# Nanobody design against a Nocardia nuclear transport factor 2 family protein

The starting design is a 120-residue nanobody that sits across a helical face and neighbouring strands of its target, a nuclear transport factor 2 family protein from Nocardia. All structures and outcomes here come from computational prediction, and none has been measured experimentally.

Target sequence (possibly one domain of the protein): MGATRTRELFQQHLEYWKVGDLDGLMKDFHPDAFMISGTGVIKGLDNIRDFYAYVFEKVLPADVRAGLVFDKQQYEGDAVFSEWSGPGIVYAADTMVVRDNLKWCETFAAVYATGA

Starting nanobody: EVQLVESGGGLVQPGGSLRLSCAASGFLFRLGVLAWFRQAPGKEREFVAESKWNQPPKYGASVVGRFTMSRDDSKNTVYLQMNSLRAEDTAVYYCAAGDPLFALGDYDYWGQGTLVTVSS

Modelled complex:
């Protein structure tokens, strides 16, 4: 496992995210994967896929994805922390944890530019 | 457009039972937070029950043991089974939902309410 695999998985994840390739995003998820955010815990690959599709529908249409900025990435062992922003997104942060050479756990939080 | 529509309210005697329904549309219901609130005349809105995906339901102290919340994801509907009803349960009952993506408030969407009257 190690930092090279973690970096490879996360960089690939960001590229699929930028182009909105849902099938690519789901390719290297651990079968026991889950996501945690302020709204709750999402378990299971079908649920994660549906959530990502919902994000692309509500927040990340193609013109927004073209303007995404990935500011910082910090790696430690099997984990990566990432900060990013874009049109309508003031600040977002994700953590991805790799297990068994697959994307296993993701956390995220975002501040949206919705109420000025 | 998000809609929450409550039904099943009515007049019931003390000790009786009633089941409320809330049909939802326009958001990712299966992964959303669903809740029931109530407001009695002259009182502040009171938390009744909440269902988050992948967690057991939570209940307000005044209803725990008597009310049961459930959900049917295939019908985008949540239910509130109310047993051992008391006069103090008389209120307008509201369905509320939190969007799984947007977390600015606890609940982003609200229904119009259904009246429950517990009276002899």
């Amino acid at each position: 496992m190690g930092a090279t695999r973690t970096r490879e998985l996360f960089q690939q994840h960001l590229e699929y995210w930028k182009v909105g390739d849902l099938d690519g995003l789901m390719k290297d998820f651990h079968p026991d994967a889950f996501m945690i955010s302020g709204t709750g815990v999402i378990k299971g690959l079908d649920n994660i896929r549906d959530f990502y599709a919902y994000v692309f529908e509500k927040v990340l249409p193609a013109d927004v994805r073209a303007g995404l900025v990935f500011d910082k990435q910090q790696y430690e062992g099997d984990a990566v922390f990432s900060e990013w922003s874009g049109p309508g997104i003031v600040y977002a942060a994700d953590t991805m944890v790799v297990r068994d050479n697959l994307k296993w756990c993701e956390t995220f939080a975002a501040v949206y530019a919705t109420g000025a | 457009e998000v809609q929450l529509v409550e039904s099943g309210g009515g007049l019931v005697q003390p000790g009786g039972s009633l089941r409320l329904s809330c049909a939802a549309s326009g958001f990712l219901f299966r992964l959303g937070v669903l809740a029931w609130f109530r407001q009695a005349p002259g009182k502040e809105r009171e938390f009744v029950a909440e269902s988050k995906w992948n967690q057991p339901p939570k209940y307000g102290a005044s209803v725990v043991g008597r009310f049961t919340m459930s959900r049917d994801d295939s019908k985008n509907t949540v239910y509130l089974q109310m047993n051992s009803l008391r006069a103090e349960d008389t209120a307008v009952y509201y369905c509320a939902a939190g969007d799984p993506l947007f977390a600015l408030g606890d609940y982003d969407y609200w229904g119009q309410g259904t009246l429950v009257t517990v009276s002899s």

Numbering runs sequentially along each chain, without an antibody scheme. In the binder's CDR1, L28 lies against target Y54, R30 forms a salt bridge with D50, and L31 contacts I42, N47 and F51. In CDR2, W53 covers target V41, I42, K43 and N47. CDR3 residues D99 to F102 spread over target F51, Y54, V55, K58, V59 and Y112, with a backbone hydrogen bond from P100 to target T39.

Each round changes the binder, starting from the best design so far.

## Round 1: L28A

L28A shortens the CDR1 leucine that rests on target Y54. The variant comes out behind in the prediction and is dropped. It has no reliable binding pose, perhaps because a methyl group covers too little of the tyrosine ring.

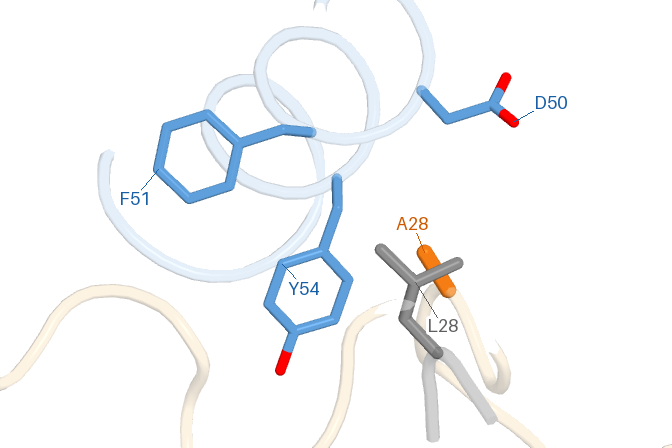
L28A near target D50, F51 and Y54, with the old side chain gray, the new one orange and target residues blue. Each close-up shows one of several predicted models, with close polar atoms joined by dashes; only those that persist from model to model count as bonds in the text.

## Round 2: F27I + P100L

Binder F27, in CDR1, only grazes target Y54, while P100, in CDR3, contacts F51 and Y54 and bonds to T39 through its backbone. Predicted affinity decreases, and neither change is kept. The binder cannot be placed with confidence. Losing proline's backbone restraint could loosen CDR3, though F27I may also contribute.

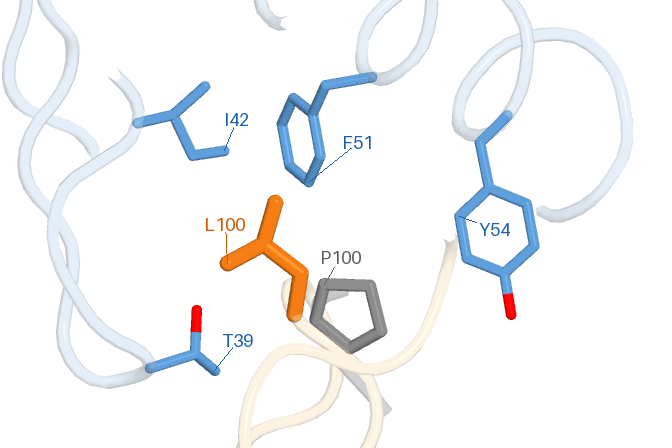
P100L with target T39, I42, F51 and Y54, the variant laid onto the earlier design's pose.

## Round 3: G26N + L101V

Binder G26 sits at the edge of CDR1, just reaching target K58, and L101 lies against F51, Y54, V55 and V59. The pair comes out behind in the prediction and is discarded. The pose is uncertain, so no contacts show whether the cost lies in replacing a flexible glycine, shortening the leucine, or both.

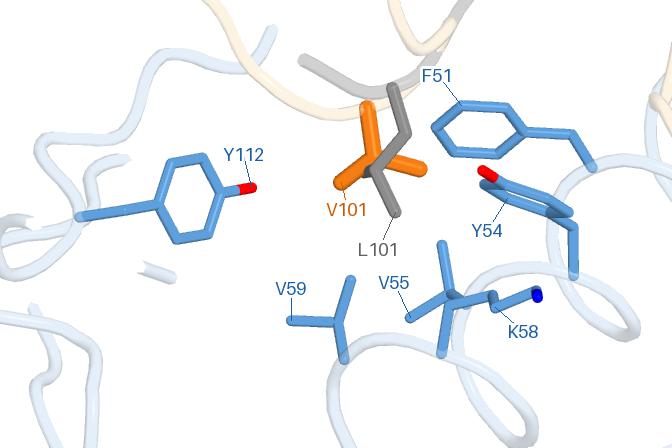
L101V with target F51, Y54, V55, K58, V59 and Y112.

## Round 4: L28M + P100M

Methionine replaces two binder residues that touch target Y54, one from CDR1 and one from CDR3. Predicted affinity falls, so both original residues stay. No dependable pose emerges. Methionine is hydrophobic but flexible, and may present a less well-defined surface to the ring than leucine or proline.

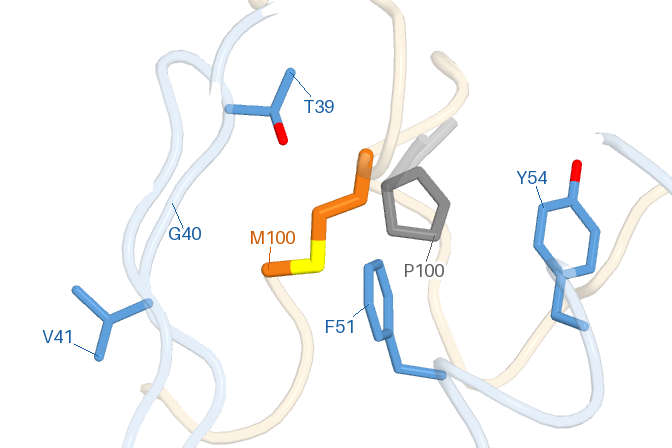
P100M with target T39, G40, V41, F51 and Y54.

## Round 5: L28A + L101R

This round trims binder L28, beside target Y54, and puts arginine where L101 meets F51, Y54, V55 and V59. The design comes out behind in the prediction, with no convincing pose, and is set aside. A charge seems ill suited to this nonpolar patch, but L28A already loses ground alone, so arginine's share is unknown.

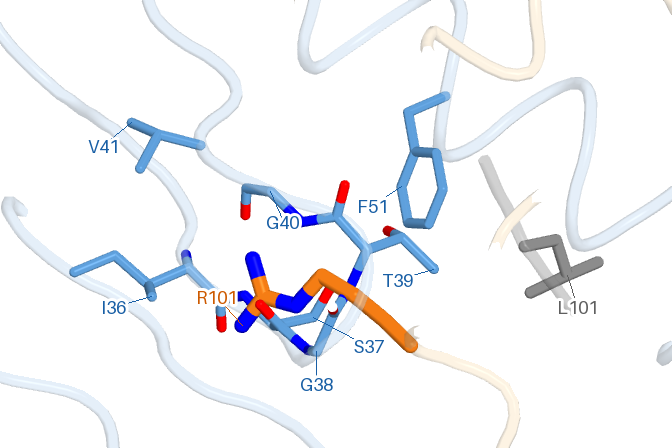
L101R with target I36 to V41 and F51, the variant laid onto the earlier design's pose.

## Round 6: P100L + F102H

Both changes fall in CDR3, where P100 contacts target T39, F51 and Y54, and F102 contacts K58, V59 and Y112. Predicted affinity decreases and the starting design stands. The pose is again unresolved. All three variants lacking P100 have come out behind, suggesting a role for proline, although each carries a second change.

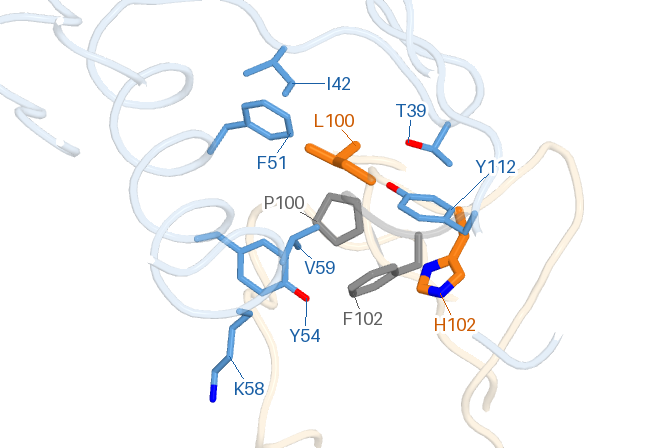
P100L + F102H with target T39, I42, F51, Y54, K58, V59 and Y112.

## Round 7: W53V + L101V

Valine replaces binder W53, which spans target V41 to K43 and N47, and L101, which meets F51, Y54, V55 and V59. The pair comes out far ahead in the prediction and becomes the best design so far.

Binder V53 forms backbone-to-backbone hydrogen bonds with target T39 and V41, while V101 touches Y54 and V59. Binder K52 gains a bond to the target's G38 backbone, V33 reaches T39, and L31 reaches D50. P100 gives up its T39 bond, and F102 leaves K58 and V59. Removing the bulky tryptophan plausibly lets CDR2 pair with the target's strand edge, though neither change is tested alone.

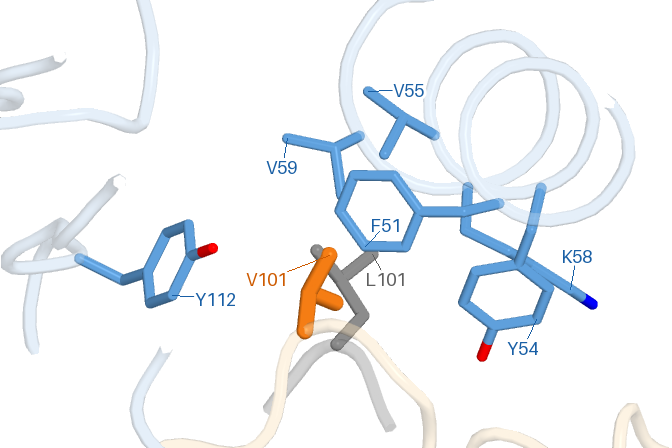
L101V with target F51, Y54, V55, K58, V59 and Y112.

## Round 8: V33G

V33G removes the CDR1 side chain that now rests on target T39. Predicted affinity decreases sharply, and valine is retained. The variant has no reliable pose. Valine probably supports the T39 loop and steadies the binder's own backbone, which glycine would do poorly.

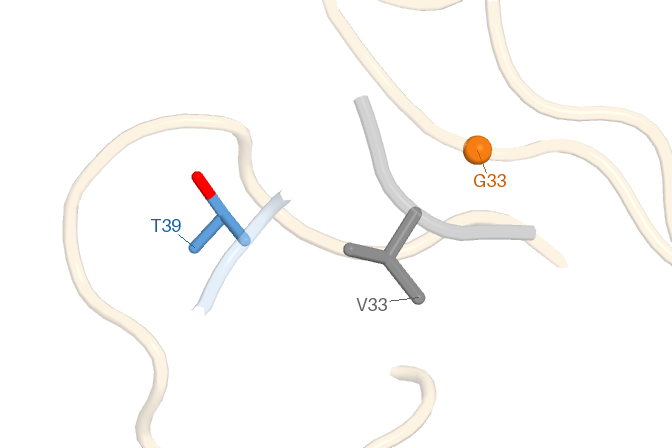
V33G beside target T39.

## Round 9: L31F

Binder L31, in CDR1, contacts target I42, N47, D50 and F51. With phenylalanine there, predicted affinity increases, and the change is carried forward.

F31 touches the same four residues, so its larger ring probably fills the space between I42 and F51 more completely. Binder F102 shifts from target T39 to K58, V59 and Y112, while L28 loses contact with D50 and P100 with F51.

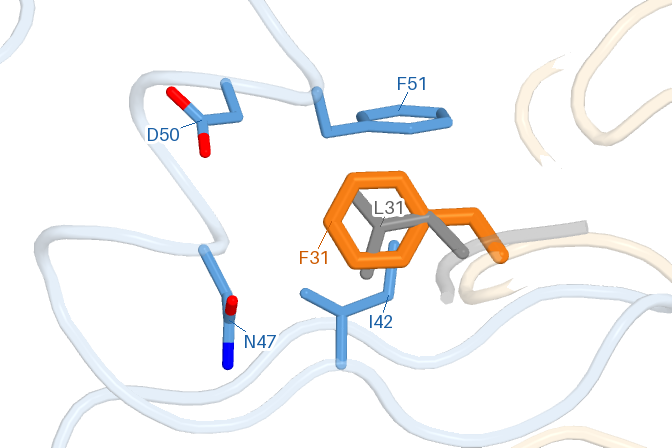
L31F with target I42, N47, D50 and F51.

## Round 10: P100I

Isoleucine replaces binder P100, which now rests on target Y54. The variant comes out behind in the prediction, so proline stays.

I100 touches both F51 and Y54, but its neighbours suffer: binder V101 loses Y54 and F102 loses K58. This single change supports the inference that proline holds CDR3 in a useful shape.

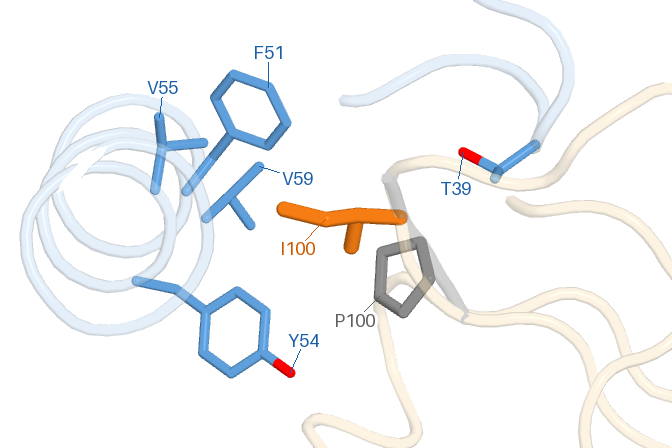
P100I with target T39, F51, Y54, V55 and V59.

## Round 11: R30G + V101I

Binder R30 makes a salt bridge with target D50, and V101 nestles among F51, Y54, V59 and Y112. The prediction puts this pair far behind, and it is dropped. No trustworthy pose remains. Glycine cannot supply the charge pair, and isoleucine may crowd the patch, but the effects cannot be separated.

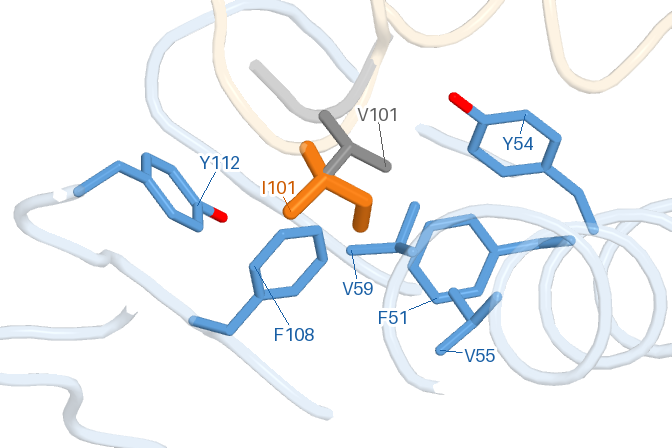
V101I with target F51, Y54, V55, V59, F108 and Y112.

## Round 12: K52R

Binder K52, in CDR2, hydrogen-bonds to the backbone of target G38 and lies against G38 and T39. With arginine, predicted affinity is essentially unchanged, and lysine is kept. R52 preserves the hydrogen bond and the T39 contact, suggesting that either long, basic side chain can serve.

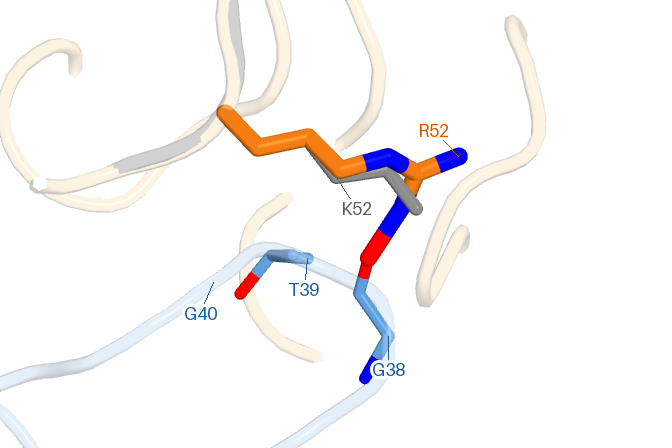
K52R with target G38, T39 and G40.

## Round 13: F102S + A103T

In CDR3, F102 contacts target K58, V59 and Y112, while A103 has no consistent partner. The pair comes out ahead in the prediction and is adopted.

Binder S102 only brushes target T39, A110 and Y112, but T103 rests on V111 and hydrogen-bonds to the Y112 backbone. Binder F31 gains a backbone bond to T39, V53 gains contact with T39, and P100 regains F51. Together the changes appear to trade aromatic packing for a hold on the target's last strand.

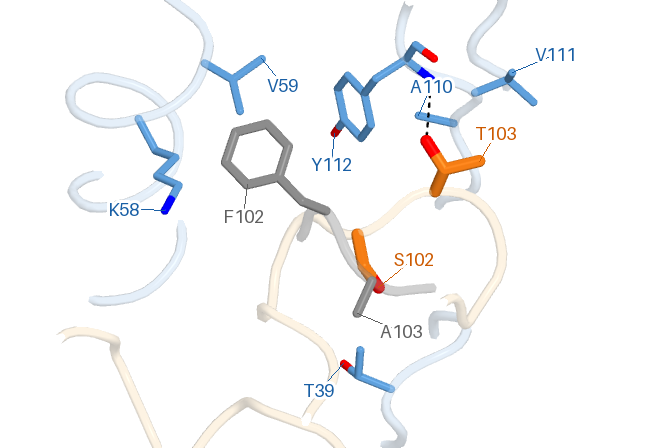
F102S + A103T with target T39, K58, V59, A110, V111 and Y112.

## Round 14: V101G + T103S

Both changes shrink CDR3 side chains: V101 contacts target F51, Y54, K58 and V59, and T103 engages V111 and Y112. Predicted affinity drops steeply, and neither is kept.

Binder G101 makes only a backbone bond to target T39, and S103 hardly reaches A110. Binder L28 and D99 lose their packing against Y54, although F27 moves onto it. Stripping valine from the hydrophobic patch is a likely cost, with serine's part unknown.

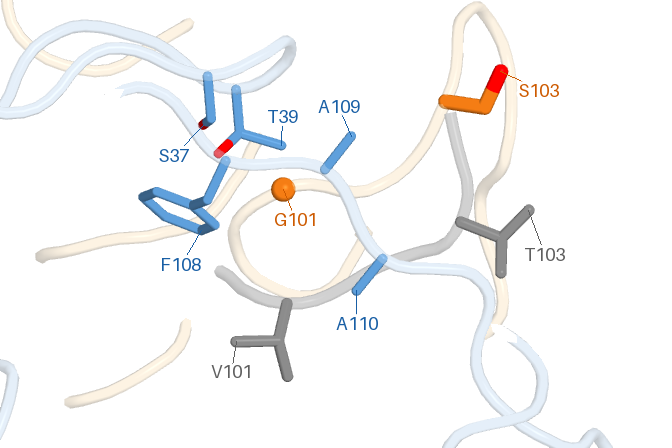
V101G + T103S with target S37, T39, F108, A109 and A110, the old binder laid onto the new pose.

## Round 15: V53Y + T103Y

Tyrosine replaces binder V53, whose backbone pairs with target T39 and V41, and T103, which sits by V111 and Y112. The design comes out far behind in the prediction and is discarded.

Binder Y53 hydrogen-bonds to target N47 but loses the backbone pairing, and Y103 lies on G38 and T39. New contacts from L28 and S102 do not compensate. As with tryptophan, a large ring at 53 may hold CDR2 off the strand, though Y103 could share the blame.

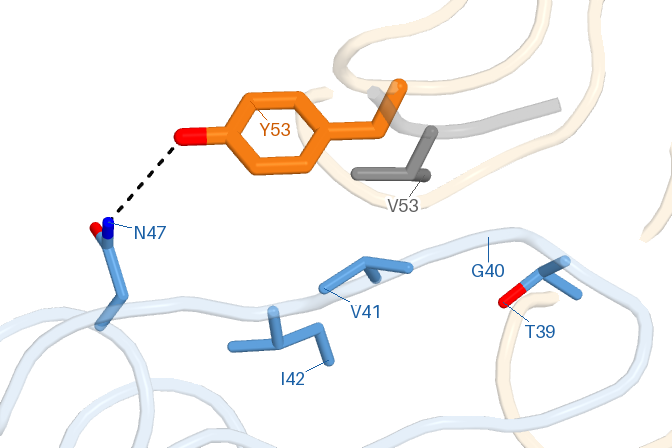
V53Y with target T39, G40, V41, I42 and N47.

## Round 16: R30T + S102G

Binder R30 pairs with target D50, while S102 lightly touches T39, A110 and Y112. Predicted affinity decreases, and both residues stay as they were.

Binder T30 just reaches target N47, and G102 grazes Y112. L28 loses Y54 and F31 loses its T39 bond, while F27 picks up Y54 and L104 picks up G38. The missing salt bridge is a plausible cause, consistent with round 11, though neither round isolates it.

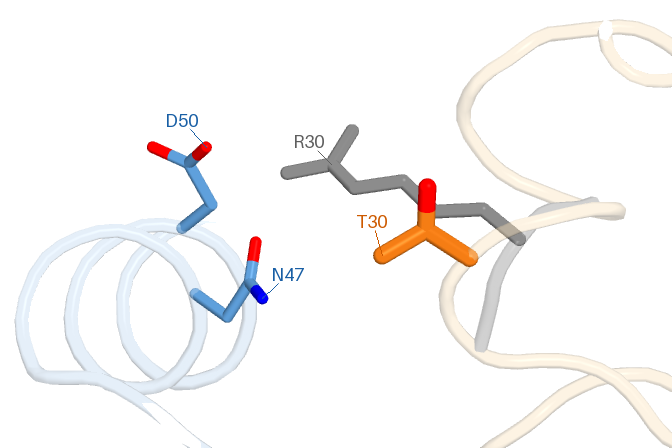
R30T with target N47 and D50.

## Round 17: Q55V + T103G

Binder Q55, in CDR2, skims target G40 and V41, while T103 contacts V111 and bonds to the Y112 backbone. Predicted affinity increases, making this the best design so far.

The binder's new V55 only grazes target G40, but G103 forms a backbone-to-backbone bond with G38. Binder V101 adds contacts with target V55 and Y112, and L28 gains a backbone bond to Y54. F31 loses its T39 bond and D50 contact, and V53 its packing on T39. Glycine may let CDR3 settle closer, although Q55V could contribute too.

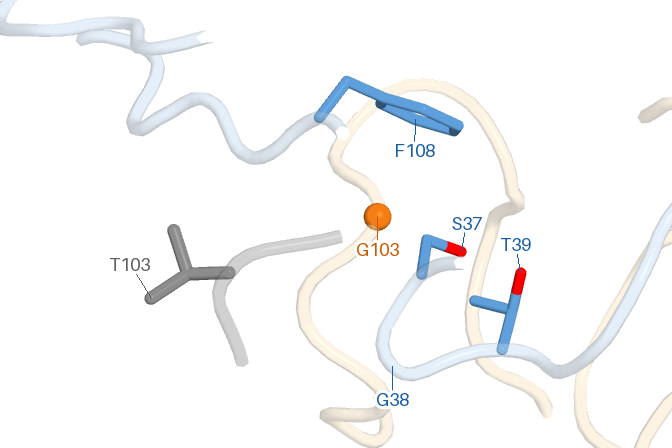
T103G with target S37, G38, T39 and F108, the old binder laid onto the new pose.

## Round 18: V101G + S102F

Binder V101 now contacts target Y54, V55, K58, V59 and Y112, and S102 pairs with the A110 backbone and rests on Y112. The variant comes out far behind in the prediction and is dropped.

F102 keeps serine's contacts, whereas G101 only skims the hydrophobic patch. Binder L28 and P100 lose interactions with target Y54, and D99 loses its salt bridge to K58. As in round 14, the missing valine is the likelier cause.

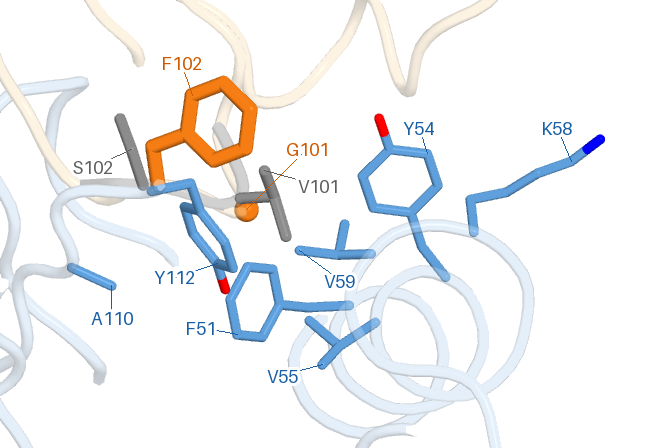
V101G + S102F with target F51, Y54, V55, K58, V59, A110 and Y112.

## Round 19: R30H + D99Q

Binder R30 bonds to target N47 and pairs with D50, while D99 bonds to Y54 and pairs with K58. Predicted affinity decreases greatly, and neither change is kept. The pose becomes unreliable. Glutamine is neutral and histidine mostly so, which probably removes both salt bridges at once.

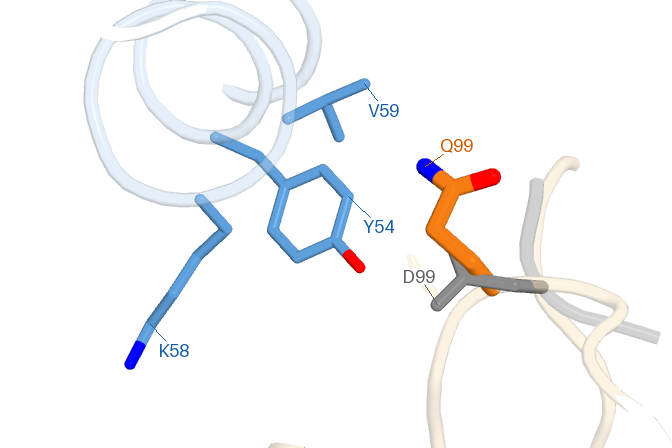
D99Q with target Y54, K58 and V59.

## The final design and what the target wants

The best design overall comes from round 17 and carries L31F + W53V + Q55V + L101V + F102S + A103G. It comes out far ahead of the start in the prediction, with a confidently modelled interface.

Final nanobody: EVQLVESGGGLVQPGGSLRLSCAASGFLFRFGVLAWFRQAPGKEREFVAESKVNVPPKYGASVVGRFTMSRDDSKNTVYLQMNSLRAEDTAVYYCAAGDPVSGLGDYDYWGQGTLVTVSS

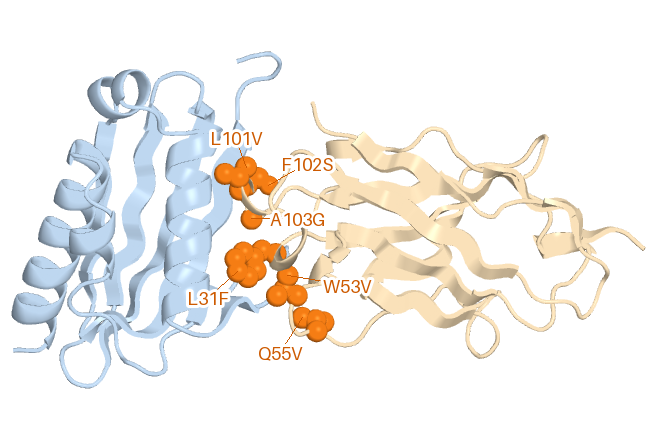
The final complex, with the target pale blue, the binder pale orange and side chains that differ from the start as orange spheres.

On the target's helical face, the predictions favor hydrophobic side chains of the right size: binder L28 on Y54, F31 between I42 and F51, a rigid P100 on F51 and Y54, and V101 among Y54, V55, V59 and Y112. Charge pairs flank this patch, binder R30 with target D50 and binder D99 with target K58, though neither is tested alone.

Along the target's G38 to K43 stretch, the predictions favor close backbone contact. Compact binder V53 pairs with T39 and V41, N54 bonds to the V41 backbone, V33 supports T39, and lysine or arginine at 52 bonds to G38. In CDR3, the best design uses small residues, S102 and G103, to pair with the backbones of target A110 and G38.

The predictions disfavor shrinking binder L28, replacing P100 and placing glycine at 33. On evidence from paired changes, they also argue against glycine at 101, large aromatic rings at 53 and giving up the salt bridges.